Side-chain swaps in a nanobody against an Activator of Hsp90 ATPase-like protein

The surface this nanobody covers is a largely hydrophobic helix face, a short strand and some nearby loops on the Activator of Hsp90 ATPase-like protein from Stackebrandtia endophytica. All structures and effects here come from computed models and interface scores, with nothing measured in the lab.

Target: MTRPARHYGTFQPEEAVKPLELVSPRPGILEVRTVWRNQTTTMVTITDPDVHIDIQWADGWADNPASWRYAITNAALHLYRQGEVRICDG

Starting nanobody: QVQLVETGGGLVQAGGSLRLSCAASGNTLSIYFVGWYRQAPGKQRELVAAILSDGSTDYADSVQGRFTISRDNAKNAVYLQMNSLTPEDTAVYFCNALVITTGGRLLLYGYWGQGTQVTVSS

Here is the predicted structure of the unmutated complex.
């Protein structure tokens, strides 16, 4: 089952600023998360950021322009390398 | 608080040029992406040009070779030079940005700003 496309749907007319969260739910996994319709959702997952950077965009988010998607993952990796990652307590 | 302001729109004859500006007011730690989008009446918004933190650029096929995006870090501003304009370039133009703030927060900013109208007459 395919979710409806939600490219730049996070840019609703009333949203001037949309915070994104960089979290690590476990070692070797980075997620960029946002709030959509009052629920936290993952936009992109980066696996093995220190060795083998594997990037998986979630359905709907993958429809955004490639340059935009690249900028988000680069910003996320930059924050990761600076130690600016929230660790999720499981 | 960062605020993005678009300026430079106007009415121009086909074949003419305009330069749009996207200036950030406030304090940001770094800007990772600035994109110019446009929306014509009855059409969906489309990305026209983008500039990333490493200086690389991206353009829609319809504007490649005619539009140039550039950044002035000293003024915290991004420019879109639009040459060889045609009536098909008529739209409201918006800028948005991906930034990291002083607190290490990742923000998408400026999505539905006021925009600036560009009208190209034949």
């Amino acid at each position: 089952m395919t979710r409806p496309a939600r490219h730049y749907g996070t840019f609703q007319p009333e949203e001037a600023v949309k915070p994104l969260e960089l979290v690590s739910p476990r070692p070797g996994i980075l997620e960029v998360r946002t709030v959509w319709r009052n629920q936290t959702t993952t936009m992109v997952t980066i696996t093995d950021p220190d060795v083998h950077i594997d990037i998986q965009w979630a359905d709907g988010w993958a429809d955004n322009p490639a340059s935009w998607r690249y900028a988000i993952t680069n910003a996320a990796l930059h924050l990761y390398r600076q130690g600016e990652v929230r660790i999720c307590d499981g | 608080q960062v605020q993005l302001v678009e300026t430079g729109g106007g009415l121009v004859q086909a074949g003419g040029s305009l330069r749009l500006s996207c200036a950030a007011s406030g304090n940001t730690l770094s800007i990772y992406f600035v994109g110019w989008y446009r929306q014509a009446p009855g059409k969906q918004r489309e990305l026209v040009a983008a500039i990333l933190s490493d200086g690389s650029t991206d353009y829609a096929d319809s504007v490649q070779g005619r539009f140039t995006i550039s950044r002035d870090n000293a003024k915290n501003a991004v420019y879109l030079q639009m040459n060889s304009l045609t009536p098909e370039d008529t739209a409201v133009y918006f800028c948005n940005a991906l930034v990291i703030t002083t607190g290490g927060r990742l923000l998408l900013y400026g999505y539905w700003g006021q925009g600036t109208q560009v009208t190209v007459s034949s």

Numbering is sequential along each chain, with no antibody scheme applied. At the start, the binder's CDR1 and CDR2 sit on the target helix around S67 to H78, while CDR3 reaches from that helix to the target strand at V17 to P19. Each mutant is made from, and compared with, the current lead.

1. L98I branches a CDR3 side chain closer to the backbone, where the leucine rests on A71 and I72 of the target helix. The swap is predicted to strengthen binding and becomes the current lead. Isoleucine keeps I72 and trades A71 for W68, while binder Y32 loses its hydrogen bond to target H78. A better fit against the large tryptophan may outweigh that loss.

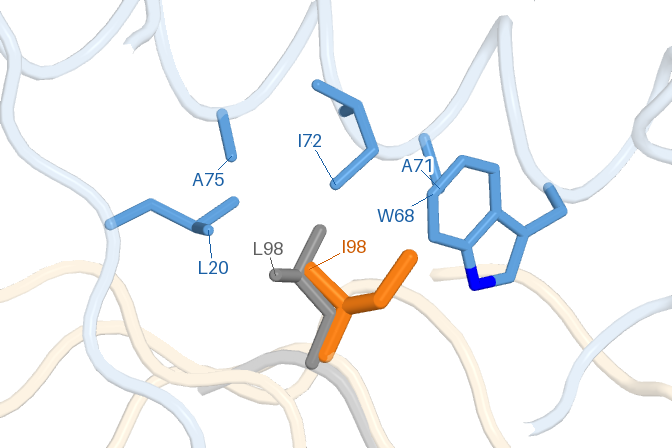
L98I near target W68, A71 and I72, with the old side chain in gray, the new one in orange and target residues in blue. Dashes in these pictures mark polar contacts in a single prediction; the text follows the consensus of the predictions, so the two can differ.

2. L108F enlarges a CDR3 leucine that contacts target L20, W68 and I72 and shares a backbone hydrogen bond with K18. This mutant underperforms in silico. The ring still reaches L20 and W68, but the I72 contact and the backbone bond are gone, suggesting that the extra bulk pushes the loop off the strand.

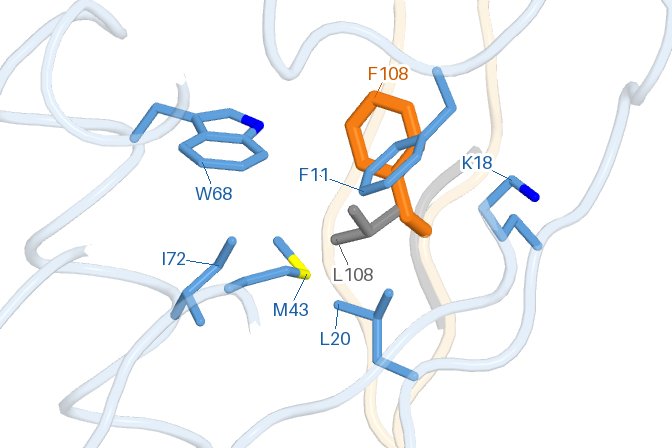
L108F among target F11, K18, L20, W68 and I72.

3. L108P puts proline in place of that same leucine, with its hydrophobic contacts and backbone bond to target K18. The predicted effect is strongly negative. The binder repositions, proline only grazes target P19 and L20, and binder Y109 leaves target V17. Proline has no backbone NH and restricts the chain's shape, so it probably disrupts pairing with the strand.

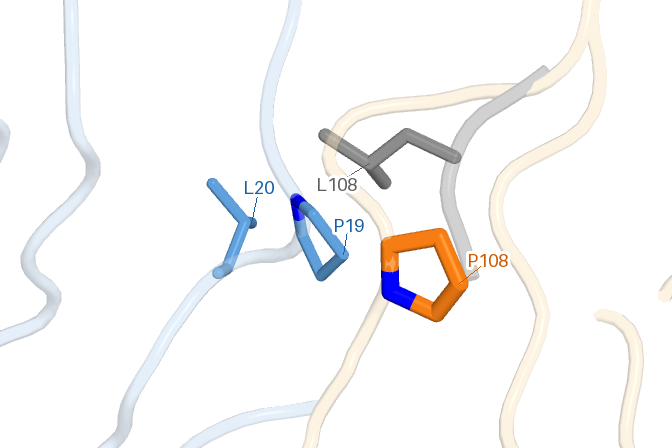
L108P by target P19 and L20, with the old binder laid onto the new pose.

4. G104N adds a polar side chain to a CDR3 glycine that only brushes target L79 and E84. It is far inferior by the score, and no reliable binding pose emerges. Such faint contacts don't explain the result, though the loop may need a backbone shape that glycine adopts most easily.

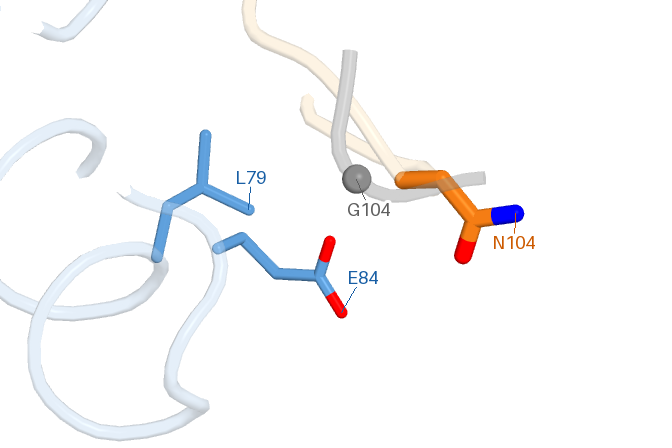
G104N near target L79 and E84.

5. L52I changes the branching of a CDR2 leucine that leans on target Y70. The swap is predicted to weaken binding. Isoleucine keeps Y70 and adds S67, so lost contacts are not the explanation. Its shape may simply suit this spot less well.

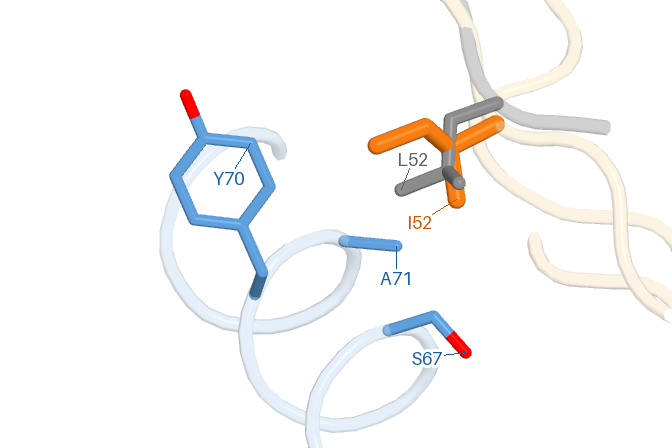
L52I beside target S67, Y70 and A71.

6. F33W widens the CDR1 ring that lies against target S67, W68 and A71. The mutant is about level by the score, so the current lead keeps phenylalanine. Tryptophan holds all three contacts and adds a hydrogen bond to S67. There seems to be room for a larger ring, but little to gain from it.

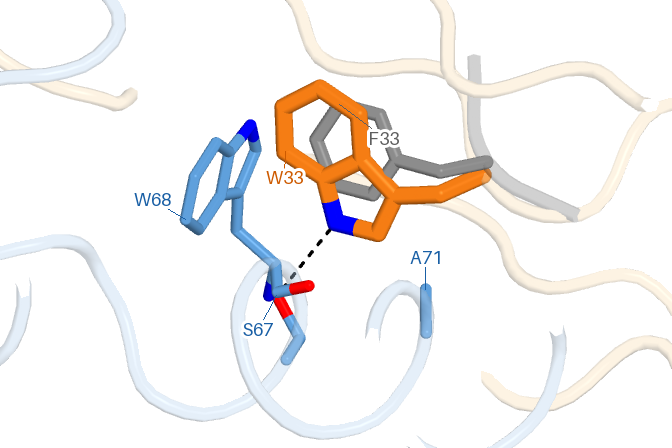
F33W against target S67, W68 and A71.

7. Y32D replaces a CDR1 tyrosine, which covers target N74, A75 and H78, with a short acidic residue. It underperforms badly in silico, and the model finds no convincing placement for the binder. Aspartate likely cannot cover the same stretch of helix, and its charge would be costly to bury.

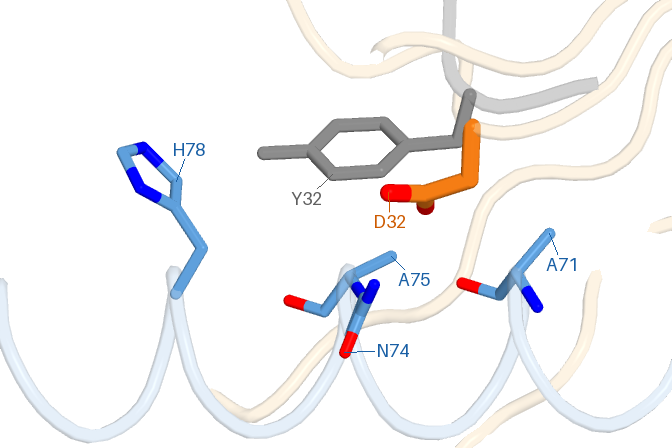
Y32D laid onto the earlier design's pose, near target A71, N74, A75 and H78.

8. Y32F removes only the hydroxyl from the tyrosine lying on target N74, A75 and H78. Here the predicted effect is strongly negative, again with no dependable pose. The hydroxyl may matter, but the current lead already lacks the hydrogen bond to H78, so the contacts don't account for a drop this large.

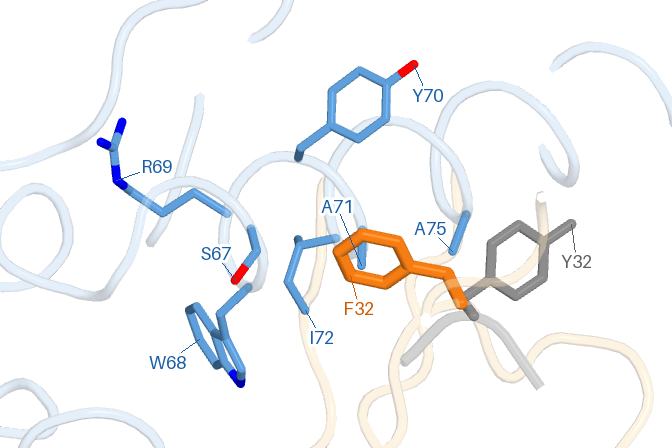
Y32F laid onto the earlier design's pose, with target residues including Y70, A71, I72 and A75.

9. Y111I exchanges a CDR3 tyrosine that has only a glancing contact with target A16 for a compact hydrophobic residue. The mutant outperforms the current lead in silico and takes its place. Isoleucine settles on target V17, and the pose shifts. Binder L106 gives up its packing and backbone bond with target L20 and now meets L79, Q82 and E84, while binder L107 leaves target P19. The gain may owe as much to this reseating of CDR3 as to the new contact.

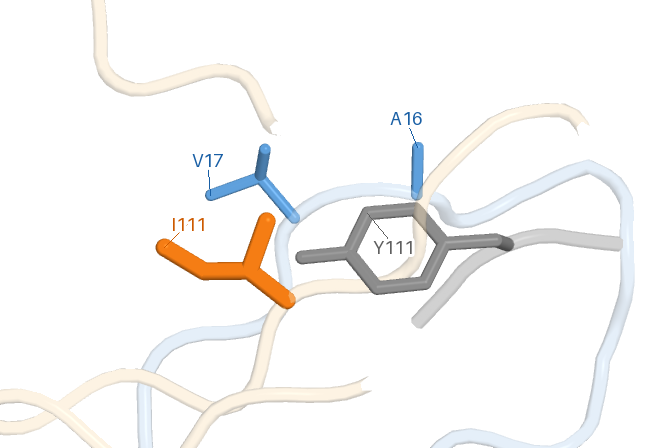
Y111I by target A16 and V17, with the old binder laid onto the new pose.

10. I98M puts a longer, unbranched side chain where the binder's isoleucine meets target W68 and I72. The swap is predicted to weaken binding sharply, and no trustworthy pose results. Methionine is hydrophobic too, so the site appears to select for shape, with compact, branched residues fitting best.

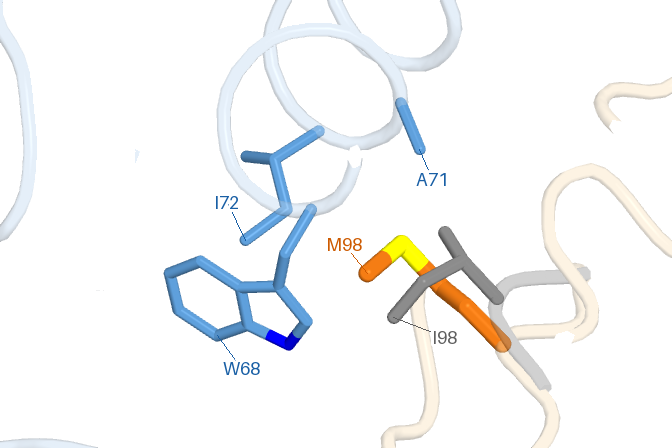
I98M near target W68, A71 and I72.

11. F33M replaces the CDR1 ring on target S67, W68 and A71 with a flexible chain. This mutant is much inferior by the score. Methionine keeps W68 and A71 but misses S67. Since tryptophan is tolerated, a broad, flat face is probably what this position needs.

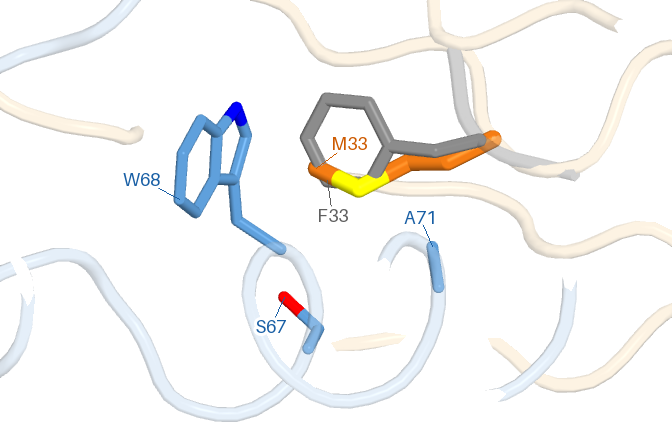
F33M beside target S67, W68 and A71.

12. Y32M tries methionine in place of the binder's tyrosine on target N74, A75 and H78. It underperforms in silico. Only the A75 contact survives, so reduced coverage of the helix is a plausible cause. That doesn't explain why methionine retains a pose when phenylalanine, which is closer to tyrosine, does not.

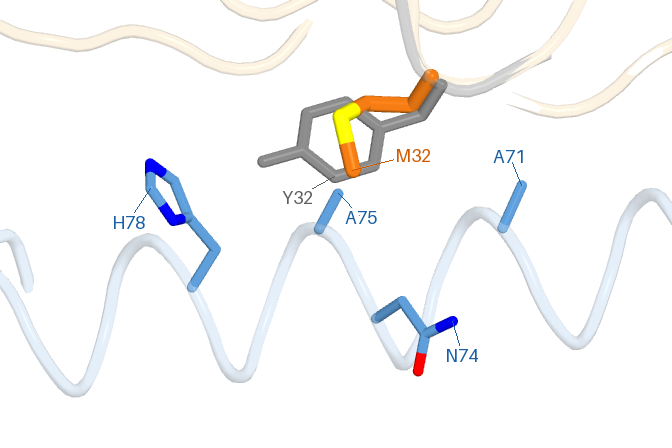
Y32M near target A71, N74, A75 and H78.

13. N96G strips the side chain from an asparagine at the base of CDR3 that hydrogen bonds to target W68. The predicted effect is negative. Glycine makes no lasting contact with the target, which suggests the bond is useful, although a looser backbone could also contribute.

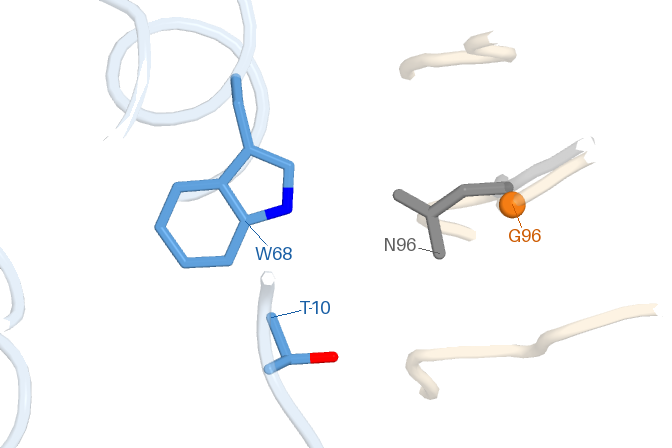
N96G near target T10 and W68.

14. I98N places a polar amide where the binder's isoleucine sits against target W68 and I72. The mutant falls far below the current lead by the score and yields no credible pose. Asparagine is close in size, but it would probably shed water without finding good partners in this greasy spot.

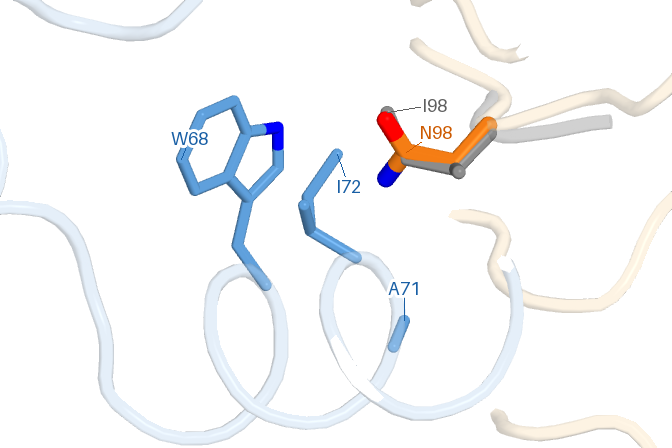
I98N laid onto the earlier design's pose, near target W68, A71 and I72.

15. G110D adds an acidic side chain to a CDR3 glycine that shares a backbone hydrogen bond with target K18. The swap is predicted to strengthen binding, and this mutant becomes the current lead. Aspartate preserves the bond and gains a contact with target L20. No salt bridge to K18 appears, so the added packing and a steadier backbone are likelier reasons than charge pairing.

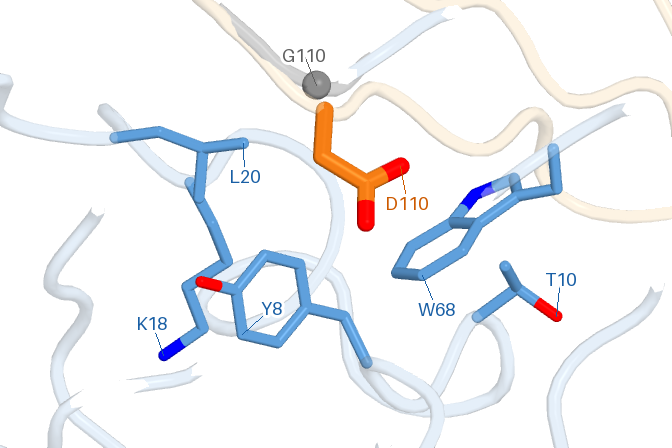
G110D among target Y8, T10, K18, L20 and W68.

16. F33H brings a smaller, polar ring to the CDR1 position facing target S67, W68 and A71. It is inferior by the score. Histidine keeps those contacts and hydrogen bonds to both S67 and the W68 backbone, but binder D58 loses its hydrogen bond and packing with S67. The new bonds seem not to repay that loss and the reduced hydrophobic surface.

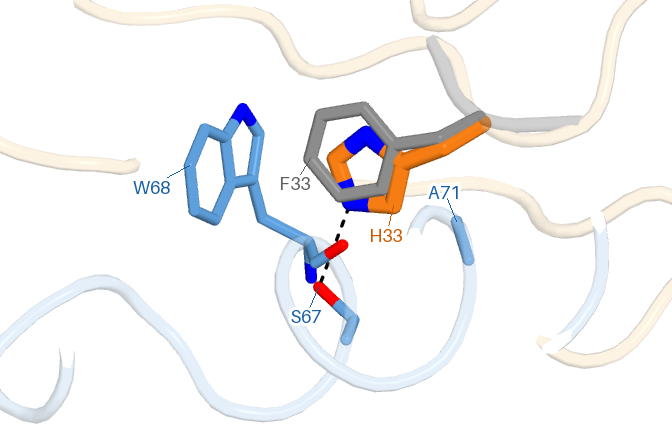
F33H against target S67, W68 and A71.

The best design overall is mutant 15, which carries L98I, Y111I and G110D and is far superior to the start by the score, with a confidently modelled interface.

Final nanobody: QVQLVETGGGLVQAGGSLRLSCAASGNTLSIYFVGWYRQAPGKQRELVAAILSDGSTDYADSVQGRFTISRDNAKNAVYLQMNSLTPEDTAVYFCNAIVITTGGRLLLYDIWGQGTQVTVSS

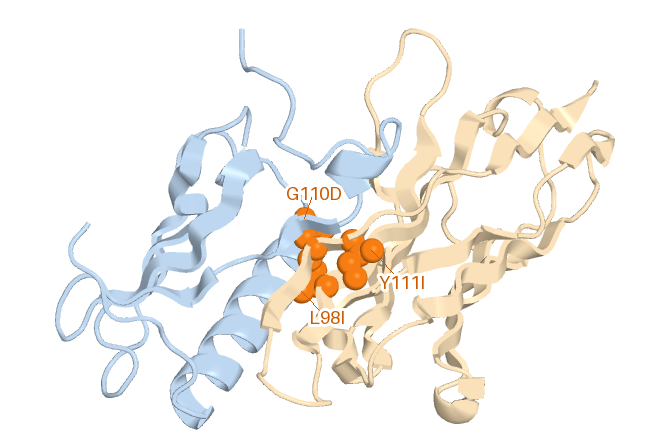
The final complex, with the target in pale blue, the binder in pale orange and the side chains that differ from the start as orange spheres.

On the target helix, the predictions favor a compact, branched hydrophobic residue at binder position 98, ideally isoleucine, against W68 and I72. They favor a large aromatic ring at 33 over S67, W68 and A71, tyrosine at 32 over N74 and A75, and leucine at 52 by Y70. Polar support comes from binder N96 bonding to target W68 and binder D58 bonding to target S67.

Along the target strand, the predictions favor isoleucine at binder 111 on V17, and backbone pairing from CDR3. In the final model binder L108 pairs with target L20 and binder D110 with target K18, roles that L106 and L108 fill at the start, so the pairing has slid by two residues.

The swaps to avoid, going by these predictions, are methionine or asparagine at 98, methionine or histidine at 33, isoleucine at 52, and the loss of Y32, N96 or G104. Phenylalanine and proline are also disfavored at 108, though both are tried only before the loop reseats. Extra hydrogen bonds alone bring no predicted gain at 33, and this surface seems mainly to reward close hydrophobic fit with intact backbone pairing.